User: The target is a stress-response A/B barrel domain-containing protein from Ponticaulis: MIFSFAFAGGSRQVCAKREDKMKLMKIGALAGVMLLGAGAAQAETVYRDQVQHIVLFDLVDDSPAAVDALVSGCYEYLADIDGVYEINVGVRQADRTGGANVADYDVALTVTLTDEAAHVAYDTDPSHMTFIGLFRENWESVRVFDSALTHSPE

The starting design is a 65-residue minibinder: SSEKLRAFRKQVRPLFFRWLEENGIPYEKAPRSDAAILFNLSDEEEDKIFSFFREQWKAFLEANA

Here is the predicted structure of the unmutated complex.
Amino acid sequence: MIFSFAFAGGSRQVCAKREDKMKLMKIGALAGVMLLGAGAAQAETVYRDQVQHIVLFDLVDDSPAAVDALVSGCYEYLADIDGVYEINVGVRQADRTGGANVADYDVALTVTLTDEAAHVAYDTDPSHMTFIGLFRENWESVRVFDSALTHSPE
Amino acid sequence: SSEKLRAFRKQVRPLFFRWLEENGIPYEKAPRSDAAILFNLSDEEEDKIFSFFREQWKAFLEANA
Repeated sequence: MIFSFAFAGGSRQVCAKREDKMKLMKIGALAGVMLLGAGAAQAETVYRDQVQHIVLFDLVDDSPAAVDALVSGCYEYLADIDGVYEINVGVRQADRTGGANVADYDVALTVTLTDEAAHVAYDTDPSHMTFIGLFRENWESVRVFDSALTHSPE
Repeated sequence: SSEKLRAFRKQVRPLFFRWLEENGIPYEKAPRSDAAILFNLSDEEEDKIFSFFREQWKAFLEANA
């Protein structure tokens, strides 16, 4: 993806704590995945073709109103993008304080996309790009976790 | 609002491709969708793209209020 923040340039999956412009498409990898999608036999051996796109937003203004605005914006602008199978948006539970709990975010977005081609199309969908344009001023950092789903027992 | 976004998405895509060409921003069309694939954008190019969509959405809402 798509947008960048002004951080130490090469490591976009490392927390983008300032306006280190996360390169929209670090992306040769994503384009490479599209080419793998052209090798359809490989895709058919995966139990699910779906991909999970998880985003942790740490906000500059983290007031309840700003958190609610981001949550509402996620549903308003992202939920109806073609290829979105499921979308869930949550607010960090501040009372979960175990050693493995990450505490440096305010909102978690989870988007399940139907396949890699849907994920590539999602990245530059006008609704997605508009969402970013409207909300990114309030993002202290954004961390993205993308994974291929391999199995759905039920 | 979901109806407005659907109409916006359809109307703005050709404007975006034309705008990319006018601004010298290289792109490819995805093989099986209407999506643009963008490469190695500078911070300035990203800012322009996000500003383009924000302004197009504002204009669309005003025209379709």

Where do they meet?

Model: Mainly along the target's helical stretch from Glu116 to Arg136, with Tyr77 and Phe5 nearby. The site mixes nonpolar side chains, such as Pro126 and Met129, with charged ones, such as Asp125 and Arg136. The binder covers it with two helices and a strand. All structures and binding effects here are computed, not measured.

User: In which direction does p.Arg13Tyr, in the binder's first helix, push binding?

Model: Downward, by prediction, so the starting design remains the baseline. Arg13 forms a salt bridge with target Asp125 and rests against Pro126. Tyrosine keeps only the proline contact, and binder Arg9 slips off target Ser127. Losing the positive charge probably explains the drop.

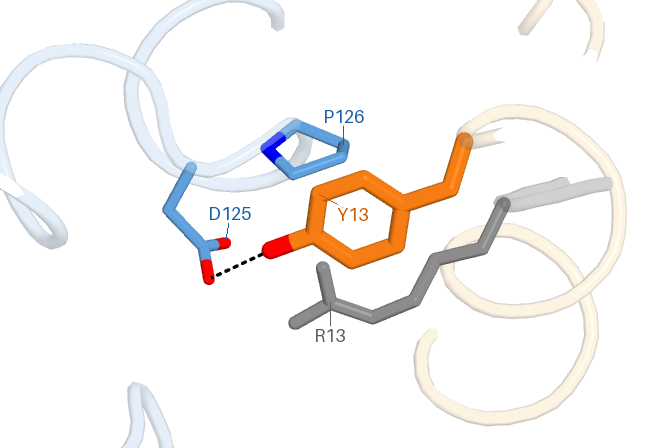
p.Arg13Tyr beside target Asp125 and Pro126, with the old side chain gray, the new one orange and target residues blue. Each close-up shows one of several predicted models, with close polar atoms joined by dashes; the text counts only contacts that most of the models share.

User: What is the expected binding outcome of p.Phe8Tyr, in the same helix?

Model: Probably improved binding, and this design becomes the baseline. Phe8 only grazes target Thr130. As the pose adjusts, Tyr8 hydrogen-bonds to that threonine and leans on Pro126. The added hydroxyl likely gives the ring a polar anchor.

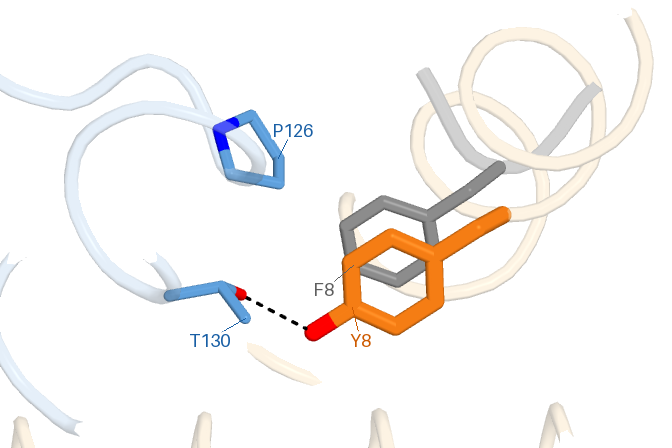
p.Phe8Tyr with target Pro126 and Thr130.

User: Rate p.Arg18Ala, further along that helix: helps, hurts, or neutral?

Model: Neutral in the prediction, so it is not kept. The pose moves, but neither side chain makes lasting contact with the target.

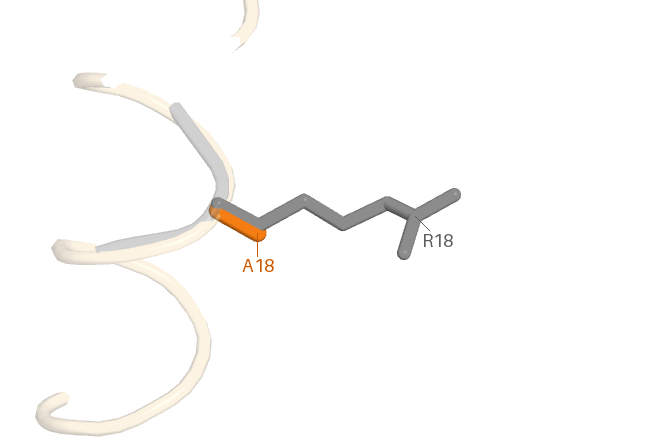
p.Arg18Ala, with the old binder overlaid on the new pose and no target residue close enough to draw.

User: Would p.Asp43Gln, in the second helix, be a gain or a loss?

Model: Neither is predicted, and Asp43 stays. It has no stable partner, and the longer, uncharged glutamine merely brushes target Arg136, apparently too lightly to matter.

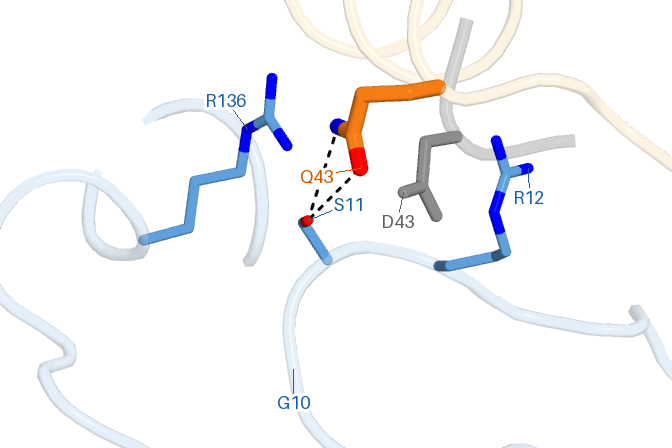
p.Asp43Gln with target Gly10, Ser11, Arg12 and Arg136.

User: Which way does the loop mutation p.Pro26Glu push binding?

Model: Nowhere; predicted binding stays put, as does the baseline. Neither the rigid proline nor the charged glutamate engages the target.

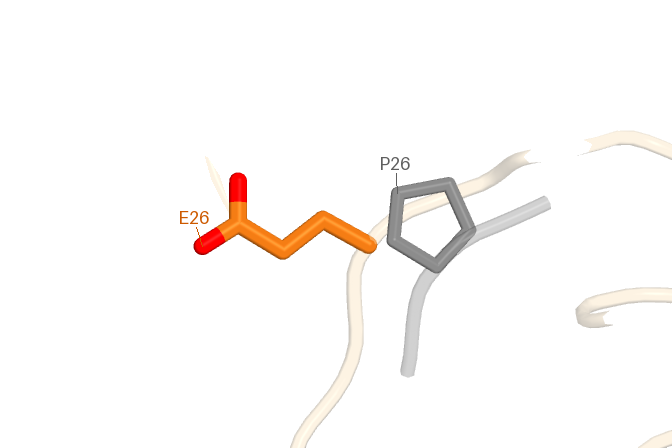
p.Pro26Glu, with no target residue near enough to show.

User: What outcome is expected from p.Arg9His, in the first helix?

Model: Probably much diminished binding, so Arg9 stays. It forms salt bridges with target Asp82 and Asp125 and lies against Pro126 and Ser127. Histidine retains only Pro126, and in the shifted pose binder Phe50 loses target Gly133. Shorter and mostly uncharged, histidine seems a poor match for this acidic patch.

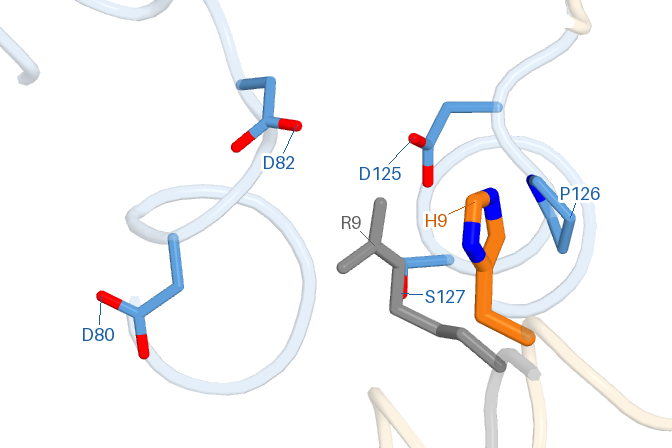
p.Arg9His with target Asp80, Asp82, Asp125, Pro126 and Ser127.

User: Does p.Ile49Arg, in the second helix, help, hurt, or do neither?

Model: It is predicted to hurt badly and is dropped. Ile49 only skims target Met129, yet with arginine the binder has no reliable placement. A long, charged side chain may suit this nonpolar neighborhood poorly or disturb the binder's fold, but the contacts cannot settle the cause.

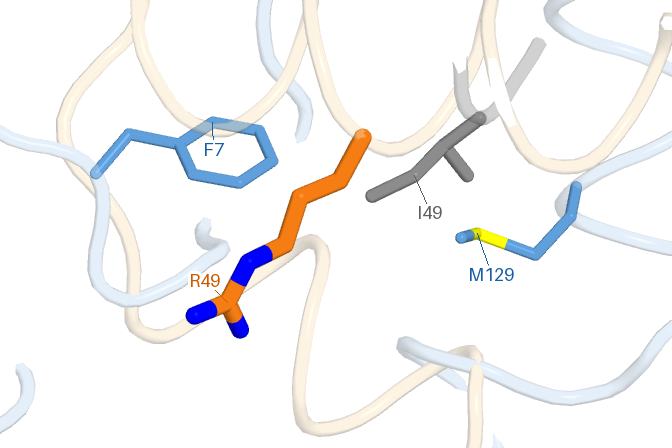
p.Ile49Arg overlaid on the earlier design's pose, with target Phe7 and Met129.

User: Would p.Asp43Thr be a gain or a loss?

Model: Neither, computationally, and the baseline stands. Threonine, like aspartate, finds no consistent partner, though binder Leu41 now meets target Phe5. Together with the glutamine result, this suggests a tolerant position.

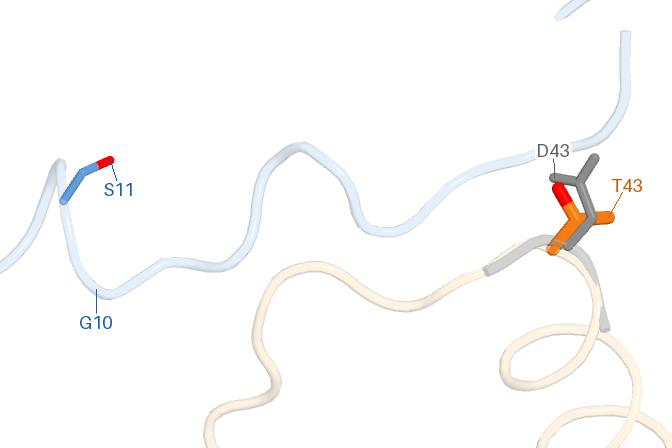
p.Asp43Thr with target Gly10 and Ser11.

User: In which direction does p.Asp47Glu, a turn along that helix, move binding?

Model: Predicted binding holds level, and Asp47 stays. Its salt bridge with target Arg136 fades to a glancing contact with the longer glutamate. That pairing may contribute little, or the shifted pose may compensate.

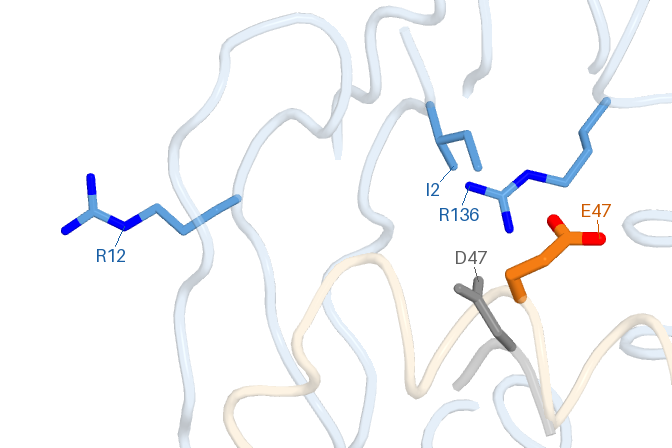
p.Asp47Glu with target Ile2, Arg12 and Arg136.

User: What should I expect from p.Phe50Trp, another turn along?

Model: Probably weaker binding, so it is set aside. Phe50 nestles among target Phe5, Met129, Ile132, Gly133 and Arg136. Tryptophan loses Met129 and Gly133, although binder Ile49 settles against Met129. The larger ring seems to fit this hollow less well.

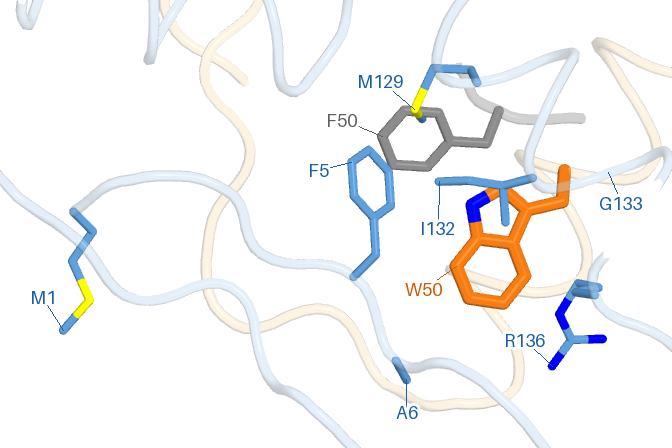
p.Phe50Trp with target Met1, Phe5, Ala6, Met129, Ile132, Gly133 and Arg136.

User: How would you rate p.Trp57Tyr, later in that helix?

Model: Neutral by prediction, so Trp57 remains. It hydrogen-bonds to target Tyr77 and presses against Tyr77 and Thr130. Tyrosine loses the hydrogen bond but keeps the packing and adds Leu134, suggesting that either aromatic ring can cover this surface.

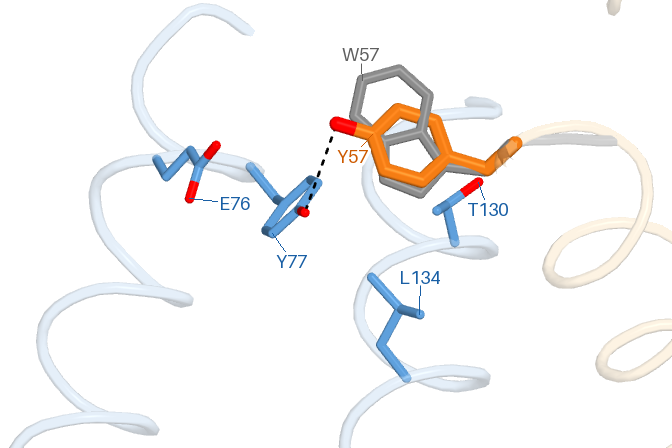
p.Trp57Tyr, with the old binder overlaid on the new pose, beside target Glu76, Tyr77, Thr130 and Leu134.

User: Is p.Ala35Lys, in the second strand, a gain or a loss?

Model: A large predicted loss, so Ala35 stays. Both side chains touch target Ala121, but with lysine the pose shifts: binder Ile37 loses target Val120, and binder Phe50 loses target Gly133. There is probably too little room here for a long, charged residue.

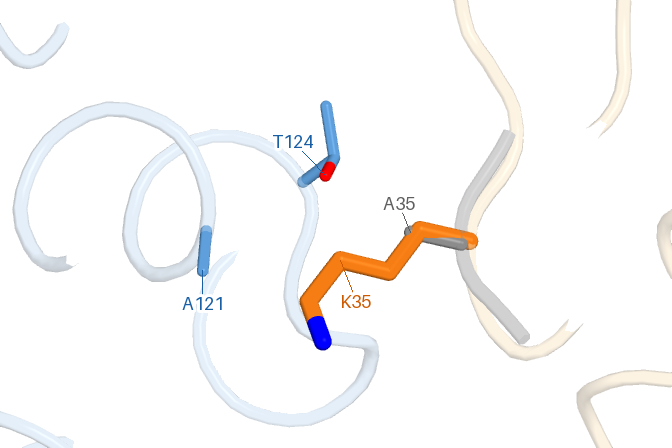
p.Ala35Lys, with the old binder overlaid on the new pose, beside target Ala121 and Thr124.

User: Where does p.Ser2Val, at the start of the first helix, push binding?

Model: Nowhere, in the prediction, and it is not carried forward. Valine sits against target Asp80, which serine scarcely reaches, and binder Arg6 gains a salt bridge to that aspartate. These additions may be too exposed to count for much.

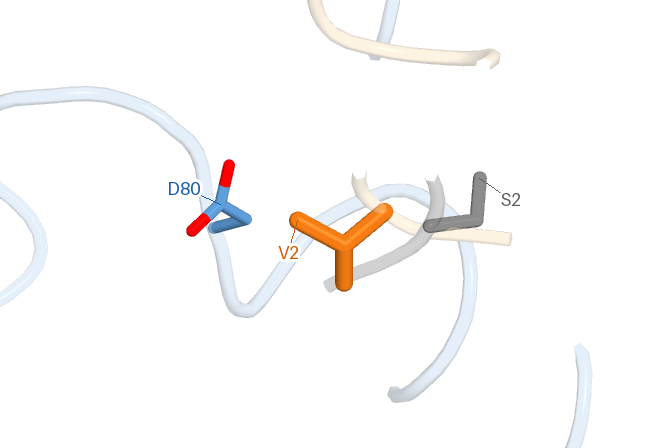
p.Ser2Val with target Asp80.

User: What is the expected outcome of p.Glu46Gln, in the second helix?

Model: Probably unchanged binding, leaving the baseline as it is. Glu46 has only a faint contact with target Arg136, while uncharged glutamine lies against target Ile2 and Phe5. The negative charge appears dispensable.

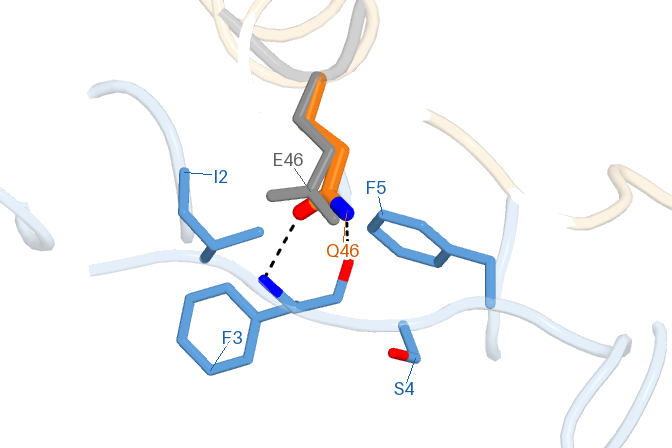
p.Glu46Gln, with the old binder overlaid on the new pose, beside target Ile2, Phe3, Ser4 and Phe5.

User: Rate p.Ala30Asp, in the first strand: helps, hurts, or neutral?

Model: It is predicted to help, and joins Tyr8 in the new baseline. Ala30 hardly reaches target Val120, whereas aspartate rests against it, and binder Arg32 now meets target Ala117. Closer contact along this edge may be the benefit, since Asp30 forms no salt bridge with the target.

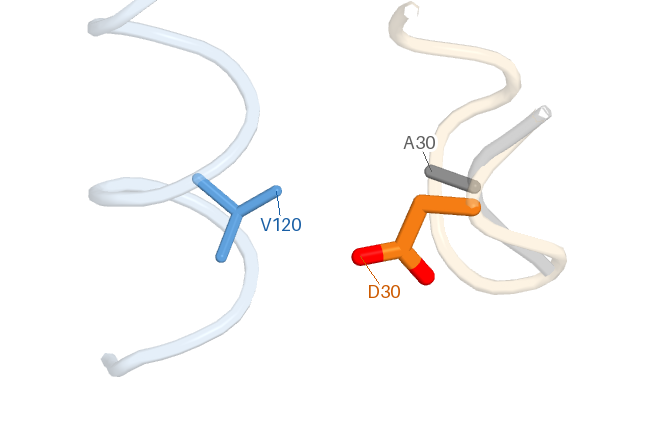
p.Ala30Asp with target Val120.

User: Would p.Arg32Asp, in the adjoining loop, be a gain or a loss?

Model: A predicted loss, so Arg32 stays. Its long side chain lies against target Ala117, which the short aspartate only grazes. A negative charge near target Glu116 may also be unfavorable.

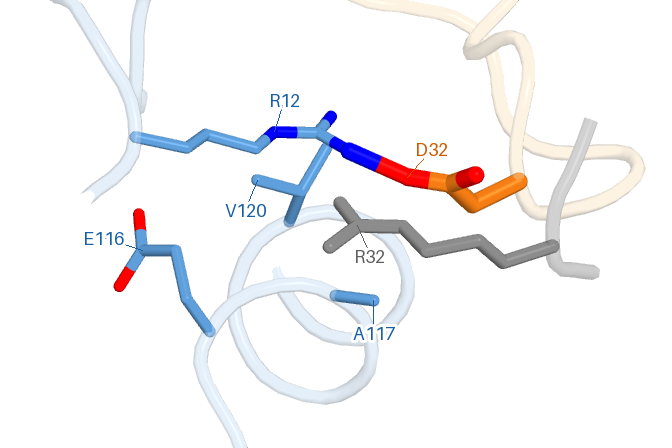
p.Arg32Asp with target Arg12, Glu116, Ala117 and Val120.

User: Which design comes out best overall?

Model: The one carrying p.Phe8Tyr/p.Ala30Asp, with a confidently modelled interface and far better predicted binding than the start.

Its sequence is: SSEKLRAYRKQVRPLFFRWLEENGIPYEKDPRSDAAILFNLSDEEEDKIFSFFREQWKAFLEANA

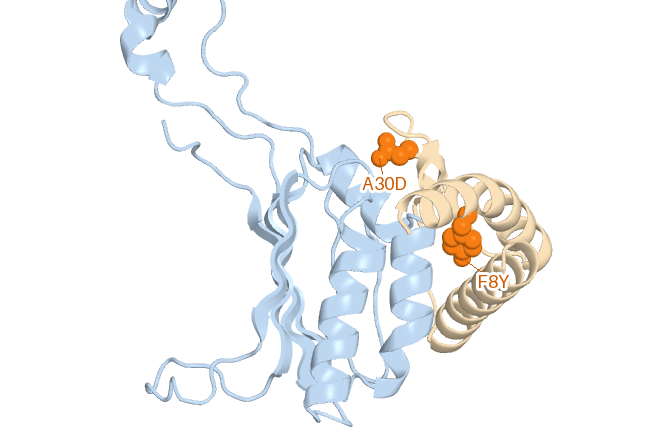
The whole final complex, with the target pale blue, the binder pale orange and side chains that differ from the start as orange spheres.

User: What does this target want from a binder?

Model: The predictions favor arginines at binder positions 9 and 13, facing target Asp125, and a tyrosine at 8 that hydrogen-bonds to target Thr130. On the second helix, they favor phenylalanine at 50, against target Met129 and Gly133, and an aromatic ring at 57, against target Tyr77. Binder Phe53 also covers target Pro126, Met129 and Thr130, though no mutation tests it.

Along the strand, they favor a small residue at binder position 35, beside the backbone hydrogen bond from binder Ala36 to target Thr124. Binder Asp30 and Arg32 extend the contact to target Val120 and Ala117.

They disfavor removing the positive charge at binder position 9 or 13, enlarging the ring at 50, and placing lysine at 35, arginine at 49 or aspartate at 32. The substitutions tried at 2, 18, 26, 43, 46 and 47 make little predicted difference, even where they add contacts.